# Substitutions in a nanobody against an autophagy-related protein

The starting design is a nanobody (VHH) that rests its CDR2 and CDR3 loops against the target, a eukaryotic autophagy-related protein.

Target sequence: MAKSSFKLEHPLERRQAESGRIREKYPDRVPVIVEKAERSDIPDIDKKKYLVPSDLTVVQFVYVVRKRIKLSAEKAIFVFVKNTLPPTAALMSAIYEENKDEDGFLYMTYSGENTFGSP

Starting binder: AVQLQASGGGFVQPGGSLRLSCAASGFTVRDNSMGWFRQAPGKEREFVSSIISVINYINYADSVKGRFTISRDNSKNTVYLQMNSLRAEDTATYYCAKIEPFDTDEDEYYWGQGTQVTVSS

A model of the two together, with the target as the first chain:
Amino acid sequence: MAKSSFKLEHPLERRQAESGRIREKYPDRVPVIVEKAERSDIPDIDKKKYLVPSDLTVVQFVYVVRKRIKLSAEKAIFVFVKNTLPPTAALMSAIYEENKDEDGFLYMTYSGENTFGSP
Amino acid sequence: AVQLQASGGGFVQPGGSLRLSCAASGFTVRDNSMGWFRQAPGKEREFVSSIISVINYINYADSVKGRFTISRDNSKNTVYLQMNSLRAEDTATYYCAKIEPFDTDEDEYYWGQGTQVTVSS
């Protein structure tokens, strides 16, 4: 079972066409899907799809996600790529190239816990 | 209520300069992301520049890089667009907006009234 609701809502061919169109039109942006981990008590995000500048760092993008979900400054957020925490100083373009899905999107999952998928 | 008042447009010769201002009320530019957009007659509205205030990140459309500079003055709750080396293709109505960072859906933006910039000899 795919746990990504974006993947459940959109057939692969449509997702591939969308990411391809974005990459052709905006070569200095990377398409990213952001979703909440299933068991996390952290606030939901109301928007999943982002066009992220290639030169943005992971920590900068995490800060944007914090703001989007209106997370209190004292609360922790962890953002995972393929169940692993990416280096915070890495460029989003580097993370994208190493981890993009077959559909051309980078999938990121956020949680209030540092252990992805653990009860 | 969120309100945005763009001003500073006018007529200018090619190579000239203009500075646009966007005075905001109902929110603080310090804590929010702001953008400049433009629309020429018969064309779709296009992105010009943005500032993502919480991470102090600034972005420009390729067509304006090196010529336009976005800035802000938090004490005046105002965002500026300094436009240098203006060209005929910069002719458009310029809009400022309270934006959501990197969002593909402009339905959540708050738009100001536009200010006309005309570059002609």

Residues are numbered sequentially along each chain, without an antibody scheme. In CDR3, binder Phe102 lies among target Tyr50, Pro53, Leu56, Phe61 and Val64, making a backbone hydrogen bond with Leu51. Nearby acidic side chains pair with target Lys47 and Arg68, while CDR2 leans on the helix carrying target Tyr63. All complexes here are computer models, and all binding outcomes are predictions drawn from them rather than measurements.

1. Is a colleague correct that leucine in place of Phe102, with isoleucine in place of Thr104, weakens binding? Result: No, predicted binding is comparable, and the starting design stays. Leucine keeps the backbone bond but loses target Leu56. Isoleucine adds target Ile22, Lys49 and Tyr50, possibly compensating.

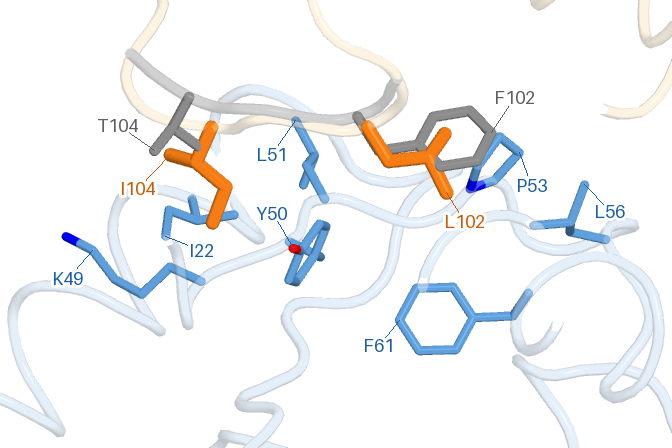
Leucine at 102 and isoleucine at 104 near target Ile22, Tyr50 and Leu56, with old side chains gray, new ones orange and target residues blue. In every panel, a dashed line is a polar contact in that particular model; a bond that most other predictions lack is treated as absent in the text.

2. Do aspartates in place of Glu100 and Pro101 impair binding? Result: No, modelled binding is intact, though neither is kept. Both pair with target Arg68, and Asp100 also reaches target Lys47. Binder Asp103 and Glu108 lose their bridges to that arginine, suggesting that the acids merely trade places.

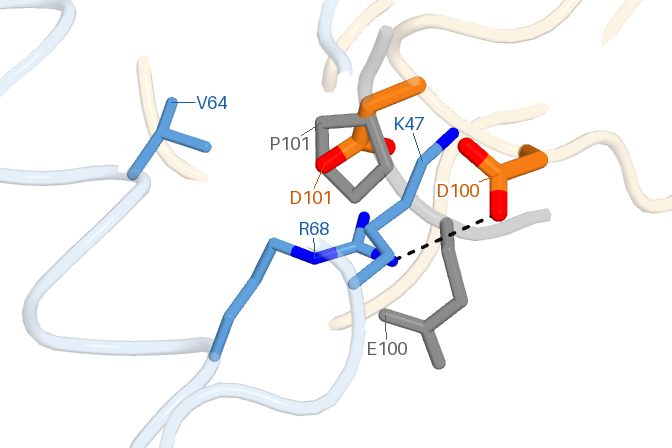
Aspartates at 100 and 101 beside target Lys47, Val64 and Arg68.

3. Does lysine in place of Tyr57, with glutamine in place of Glu108, bring stronger binding? Result: No, predicted binding weakens greatly. Tyrosine lay against target Pro53, Asp55 and Leu56, and glutamate paired with target Arg68. The variant cannot be placed reliably, and either substitution could be responsible.

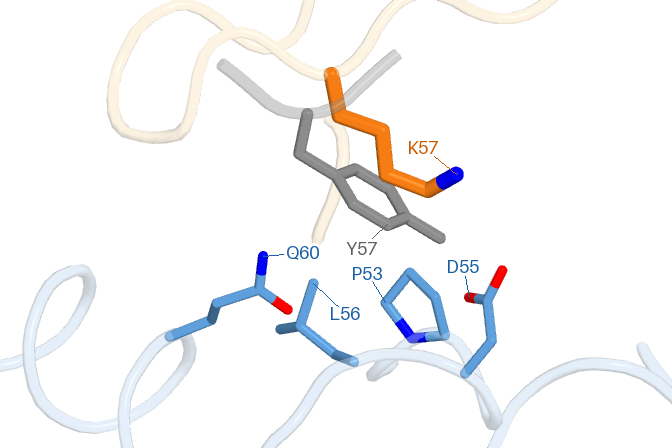
Lysine in place of Tyr57, with target Pro53, Asp55 and Leu56.

4. Is the binder tighter or looser with arginine in place of Thr104? Result: Neither; computed affinity is similar, and threonine stays. Arginine exchanges contact with target Leu51 for Tyr26, apparently an even trade.

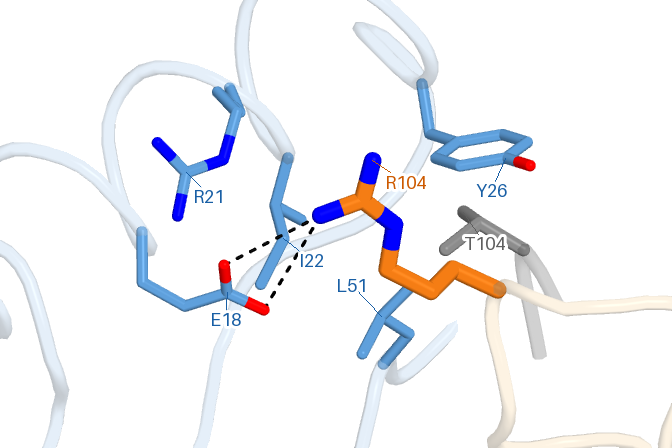
Arginine in place of Thr104 near target Tyr26 and Leu51, with the old binder overlaid on the new pose.

5. Is it true that leucine in place of Phe102, with glycine in place of Asp103, gives poorer binding? Result: No, predicted binding is comparable, and the starting design remains. Leucine retains the backbone bond and part of the hydrophobic contact. Glycine gives up salt bridges to target Lys47 and Arg68, which therefore seem dispensable here.

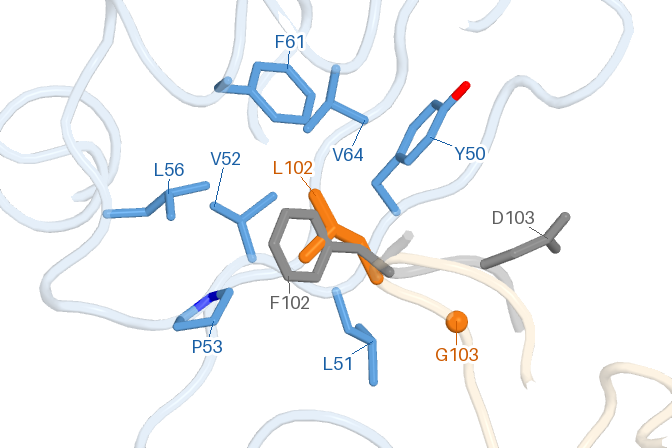
Leucine at 102 and glycine at 103, with target Tyr50, Pro53 and Phe61.

6. Does tyrosine in place of Phe102 impair binding? Result: Yes, modelled binding is severely impaired. No dependable pose emerges. Only a hydroxyl is added, so the hydrophobic pocket around the phenylalanine probably cannot accommodate its polarity or length.

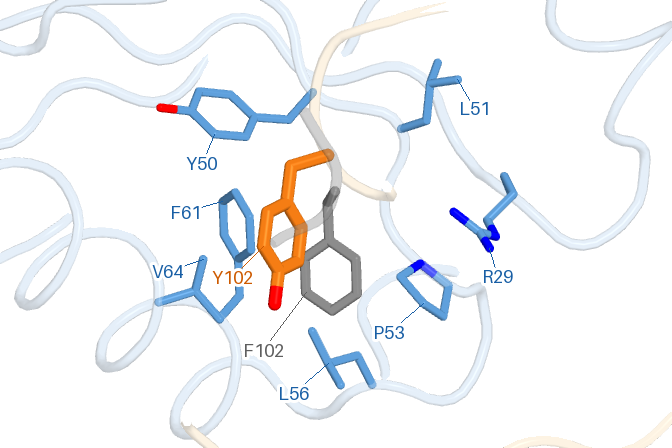
Tyrosine in place of Phe102, with target Tyr50, Leu56, Phe61 and Val64.

7. Do tyrosines in place of Val54 and Asn59 strengthen binding? Result: Yes, stronger binding is predicted, and this becomes the best design so far. Tyr54 keeps valine's contacts with target Tyr63 and Lys67 and adds Val64, while position 59 still only grazes target Arg29. Fuller coverage of the helix may help, but neither substitution is tested alone.

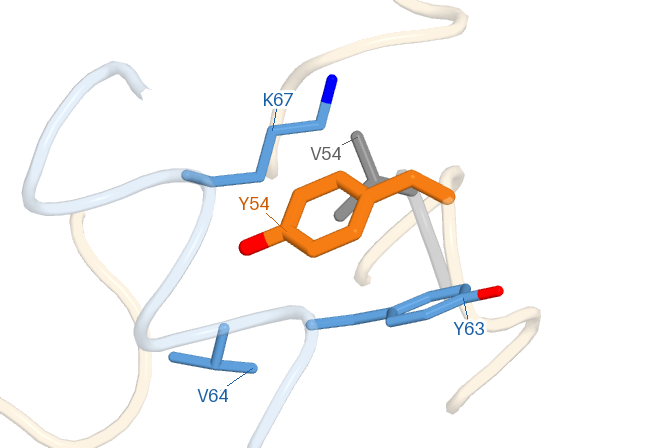
Tyrosine in place of Val54 beside target Tyr63, Val64 and Lys67.

8. Relative to the best design so far, does phenylalanine in place of Tyr57 make binding tighter or looser? Result: Neither; expected affinity is similar, and tyrosine stays. The ring still meets target Pro53, Asp55 and Leu56, so the lost hydrogen bond to Asp55 appears to matter little.

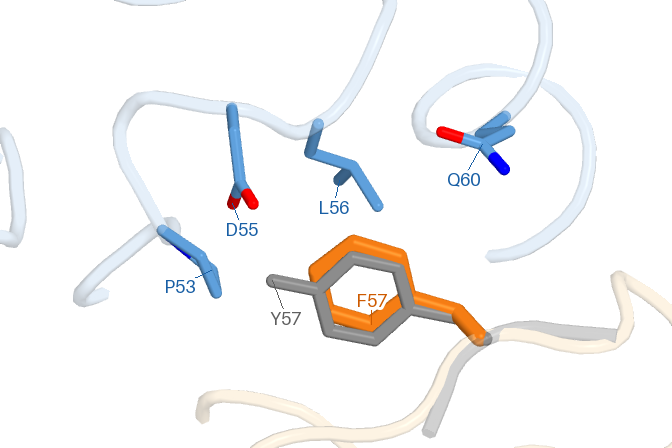
Phenylalanine in place of Tyr57 beside target Pro53, Asp55 and Leu56.

9. Does glutamine in place of Ile55 weaken binding, as a colleague suspects? Result: Yes, predicted binding is far poorer. Isoleucine rested on target Gln60 and Tyr63, whereas the variant finds no convincing position. A polar amide plausibly suits this helix face less than a branched hydrocarbon does.

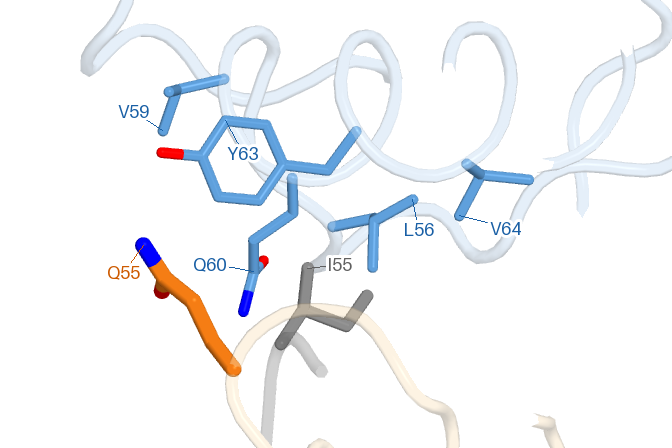
Glutamine in place of Ile55, overlaid on the earlier design's pose, with target Gln60, Tyr63 and Val64.

10. Does tryptophan in place of Thr104 impair binding? Result: No, it improves modelled binding and is carried forward. Threonine lay against only target Leu51; tryptophan also reaches target Glu18, Ile22, Pro31, Lys49, Tyr50 and Phe105. Its broad ring appears to fill a second pocket, between helix and strands.

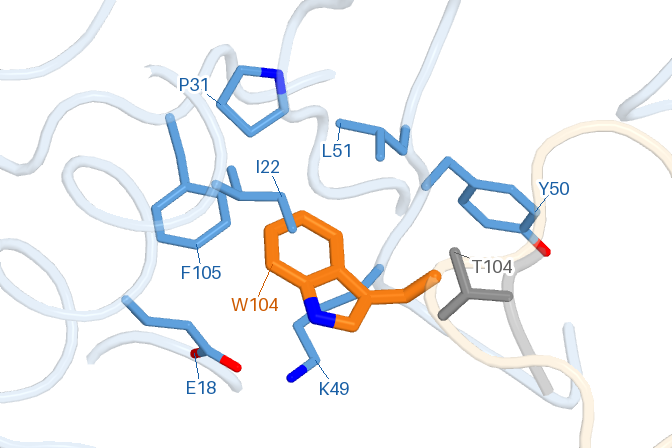
Tryptophan in place of Thr104 among target Ile22, Pro31, Lys49 and Phe105.

11. Does tyrosine in place of Phe102, with methionine in place of Asp103, bring stronger binding? Result: No, predicted binding falls sharply. Tyrosine keeps the backbone bond but loses target Phe61. Methionine touches target Lys47, Tyr50 and Arg68 but cannot form aspartate's salt bridge. Step 6 points to the tyrosine, though methionine may contribute.

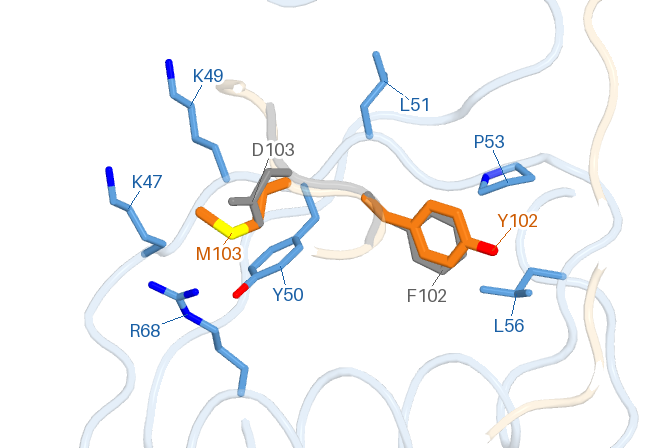
Tyrosine at 102 and methionine at 103, with target Lys47, Tyr50, Leu56 and Arg68.

12. Is the binder tighter or looser with leucine in place of Phe102 and isoleucine in place of Trp104? Result: Looser, by prediction. Leucine still occupies the first pocket, without target Leu56, but isoleucine retains only target Lys49 in the second. Several salt bridges also disappear. Reduced filling of the pockets is a likely cause.

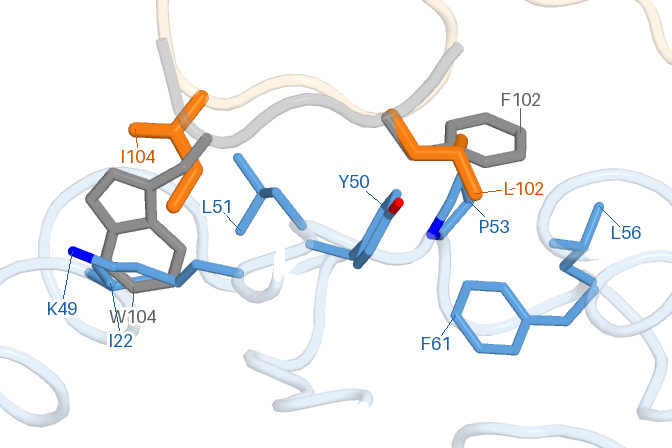
Leucine at 102 and isoleucine at 104, with target Ile22, Lys49 and Phe61.

13. Is a colleague correct to expect poorer binding from isoleucine in place of Phe102 and leucine in place of Trp104? Result: Yes, computed binding is weaker. Isoleucine trades target Pro53 and Leu56 for Tyr50 and Val52. Leucine meets target Tyr26, Arg29 and Leu51, abandoning most of tryptophan's partners. Shrinking both residues together again seems costly.

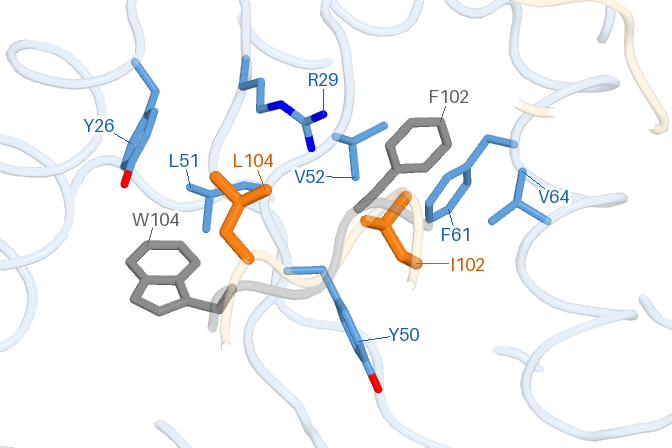
Isoleucine at 102 and leucine at 104, with target Tyr26, Arg29, Leu51 and Phe61.

14. Does leucine in place of Pro101, with aspartate in place of Glu108, impair binding? Result: Yes, predicted binding suffers greatly. Leucine rests on target Val64, which proline only brushed, and the shorter acid bridges to target Lys47 instead of Arg68. These contacts hardly explain so large a loss; proline may help shape the loop.

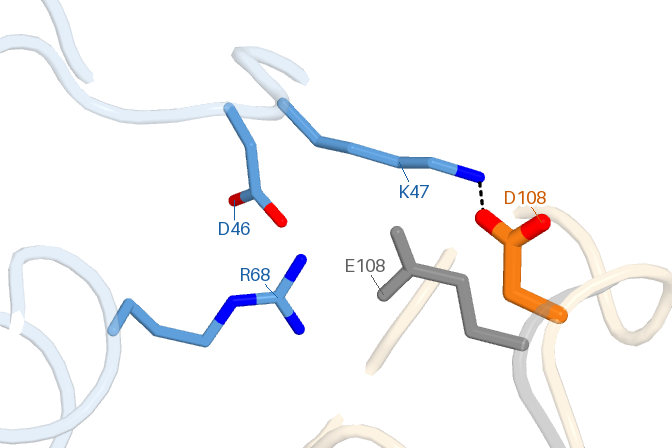
Aspartate in place of Glu108 near target Asp46, Lys47 and Arg68.

15. Does glutamine in place of Glu100, with tyrosine in place of Trp104, strengthen binding? Result: No, modelled binding roughly matches the best design so far, which stays. Glutamine touches target Arg68 without the former salt bridge. Tyrosine keeps target Ile22, Lys49, Tyr50 and Leu51, apparently enough of the second pocket.

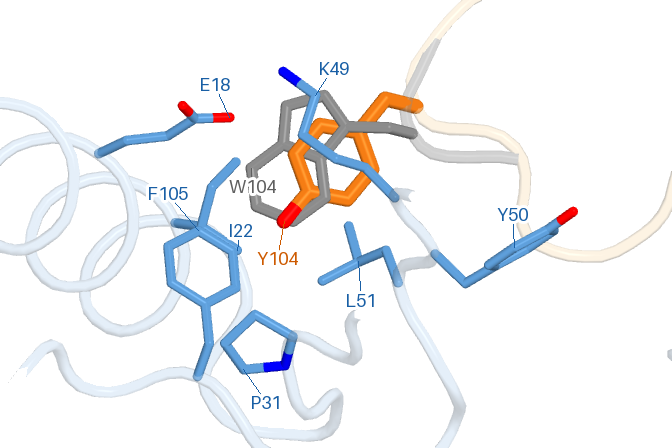
Tyrosine in place of Trp104 among target Ile22, Lys49, Tyr50 and Leu51.

16. Is binding tighter or looser with leucine in place of Tyr54 and glutamine in place of Tyr59? Result: Tighter, by prediction, and both are carried forward. Leucine holds target Tyr63 and Lys67 but loses Val64, and glutamine gives up a hydrogen bond that Tyr59 has by now formed with target Asp28. These losses do not explain the gain. It may arise elsewhere: binder Glu44 now pairs with target Lys25, and binder Trp104 makes a backbone hydrogen bond with target Lys49.

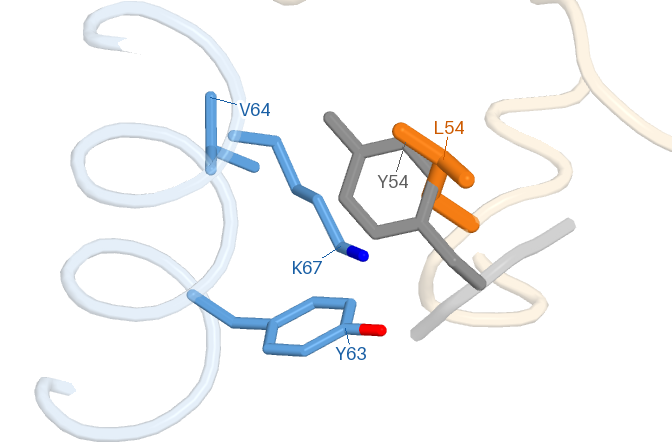
Leucine in place of Tyr54 beside target Tyr63, Val64 and Lys67.

17. Is it true that leucines in place of Asp103 and Trp104 weaken binding? Result: No, expected binding is comparable, though neither is kept. Leu103 replaces salt bridges with packing against target Lys47 and Tyr50. Leu104 keeps target Ile22, Leu51 and the backbone bond to Lys49. Unlike in step 13, binder Phe102 remains, which may make the smaller residue tolerable.

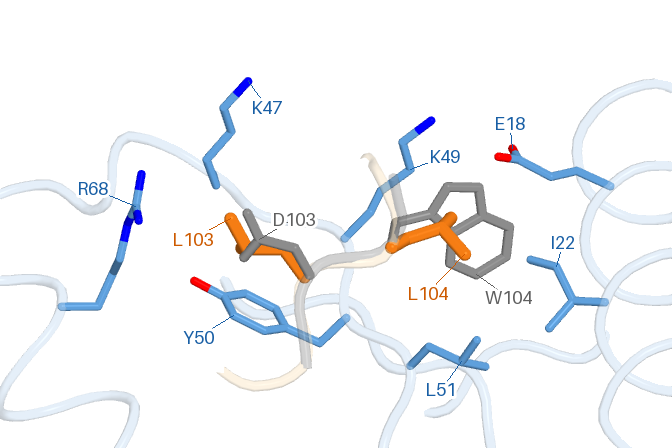
Leucines at 103 and 104, with target Ile22, Lys47, Lys49 and Tyr50.

18. Does tyrosine in place of Asp103, with phenylalanine in place of Trp104, impair binding? Result: Yes, predicted binding is much weaker. Phenylalanine preserves most of tryptophan's contacts, while tyrosine exchanges salt bridges with target Lys47 and Arg68 for packing and a hydrogen bond. Those bridges are lost harmlessly in step 17, so the contacts leave this unexplained; bulk at 103 is one possibility.

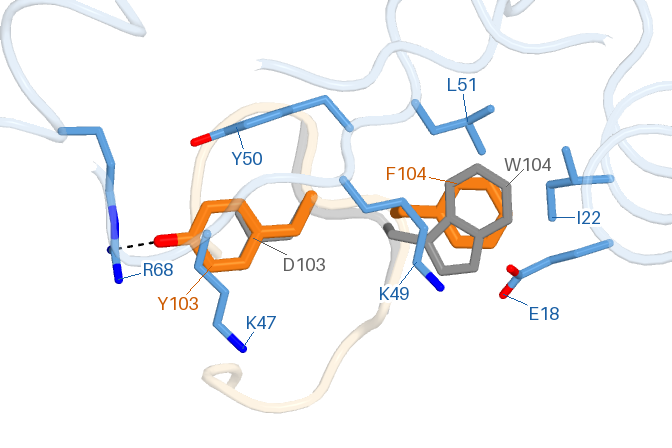
Tyrosine at 103 and phenylalanine at 104, with target Ile22, Lys47, Tyr50 and Arg68.

The best design overall comes from step 16. It differs from the start by Leu54, Gln59 and Trp104, and its predicted binding is far stronger.

Final binder: AVQLQASGGGFVQPGGSLRLSCAASGFTVRDNSMGWFRQAPGKEREFVSSIISLINYIQYADSVKGRFTISRDNSKNTVYLQMNSLRAEDTATYYCAKIEPFDWDEDEYYWGQGTQVTVSS

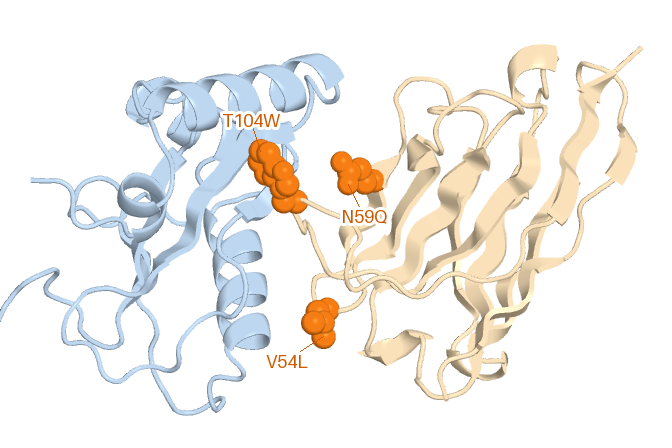
The final complex, with the target pale blue, the binder pale orange and side chains that differ from the start as orange spheres.

The predictions favor a CDR3 that hydrogen-bonds its backbone to target Lys49 and Leu51 while filling two hydrophobic pockets, with phenylalanine at binder position 102 and tryptophan at 104. Leucine at 102, or tyrosine or leucine at 104, is tolerated in some combinations. In CDR2, they favor isoleucine at 55, an aromatic ring at 57, and leucine at 54 paired with glutamine at 59. Acidic residues suit target Lys47 and Arg68, although the bridges from binder positions 100 and 103 each appear expendable.

The predictions argue against tyrosine at 102, glutamine at 55, and replacing both pocket rings with aliphatic side chains. Three pairs are also best avoided, though blame within each is unresolved: lysine at 57 with glutamine at 108, leucine at 101 with aspartate at 108, and tyrosine at 103 with phenylalanine at 104.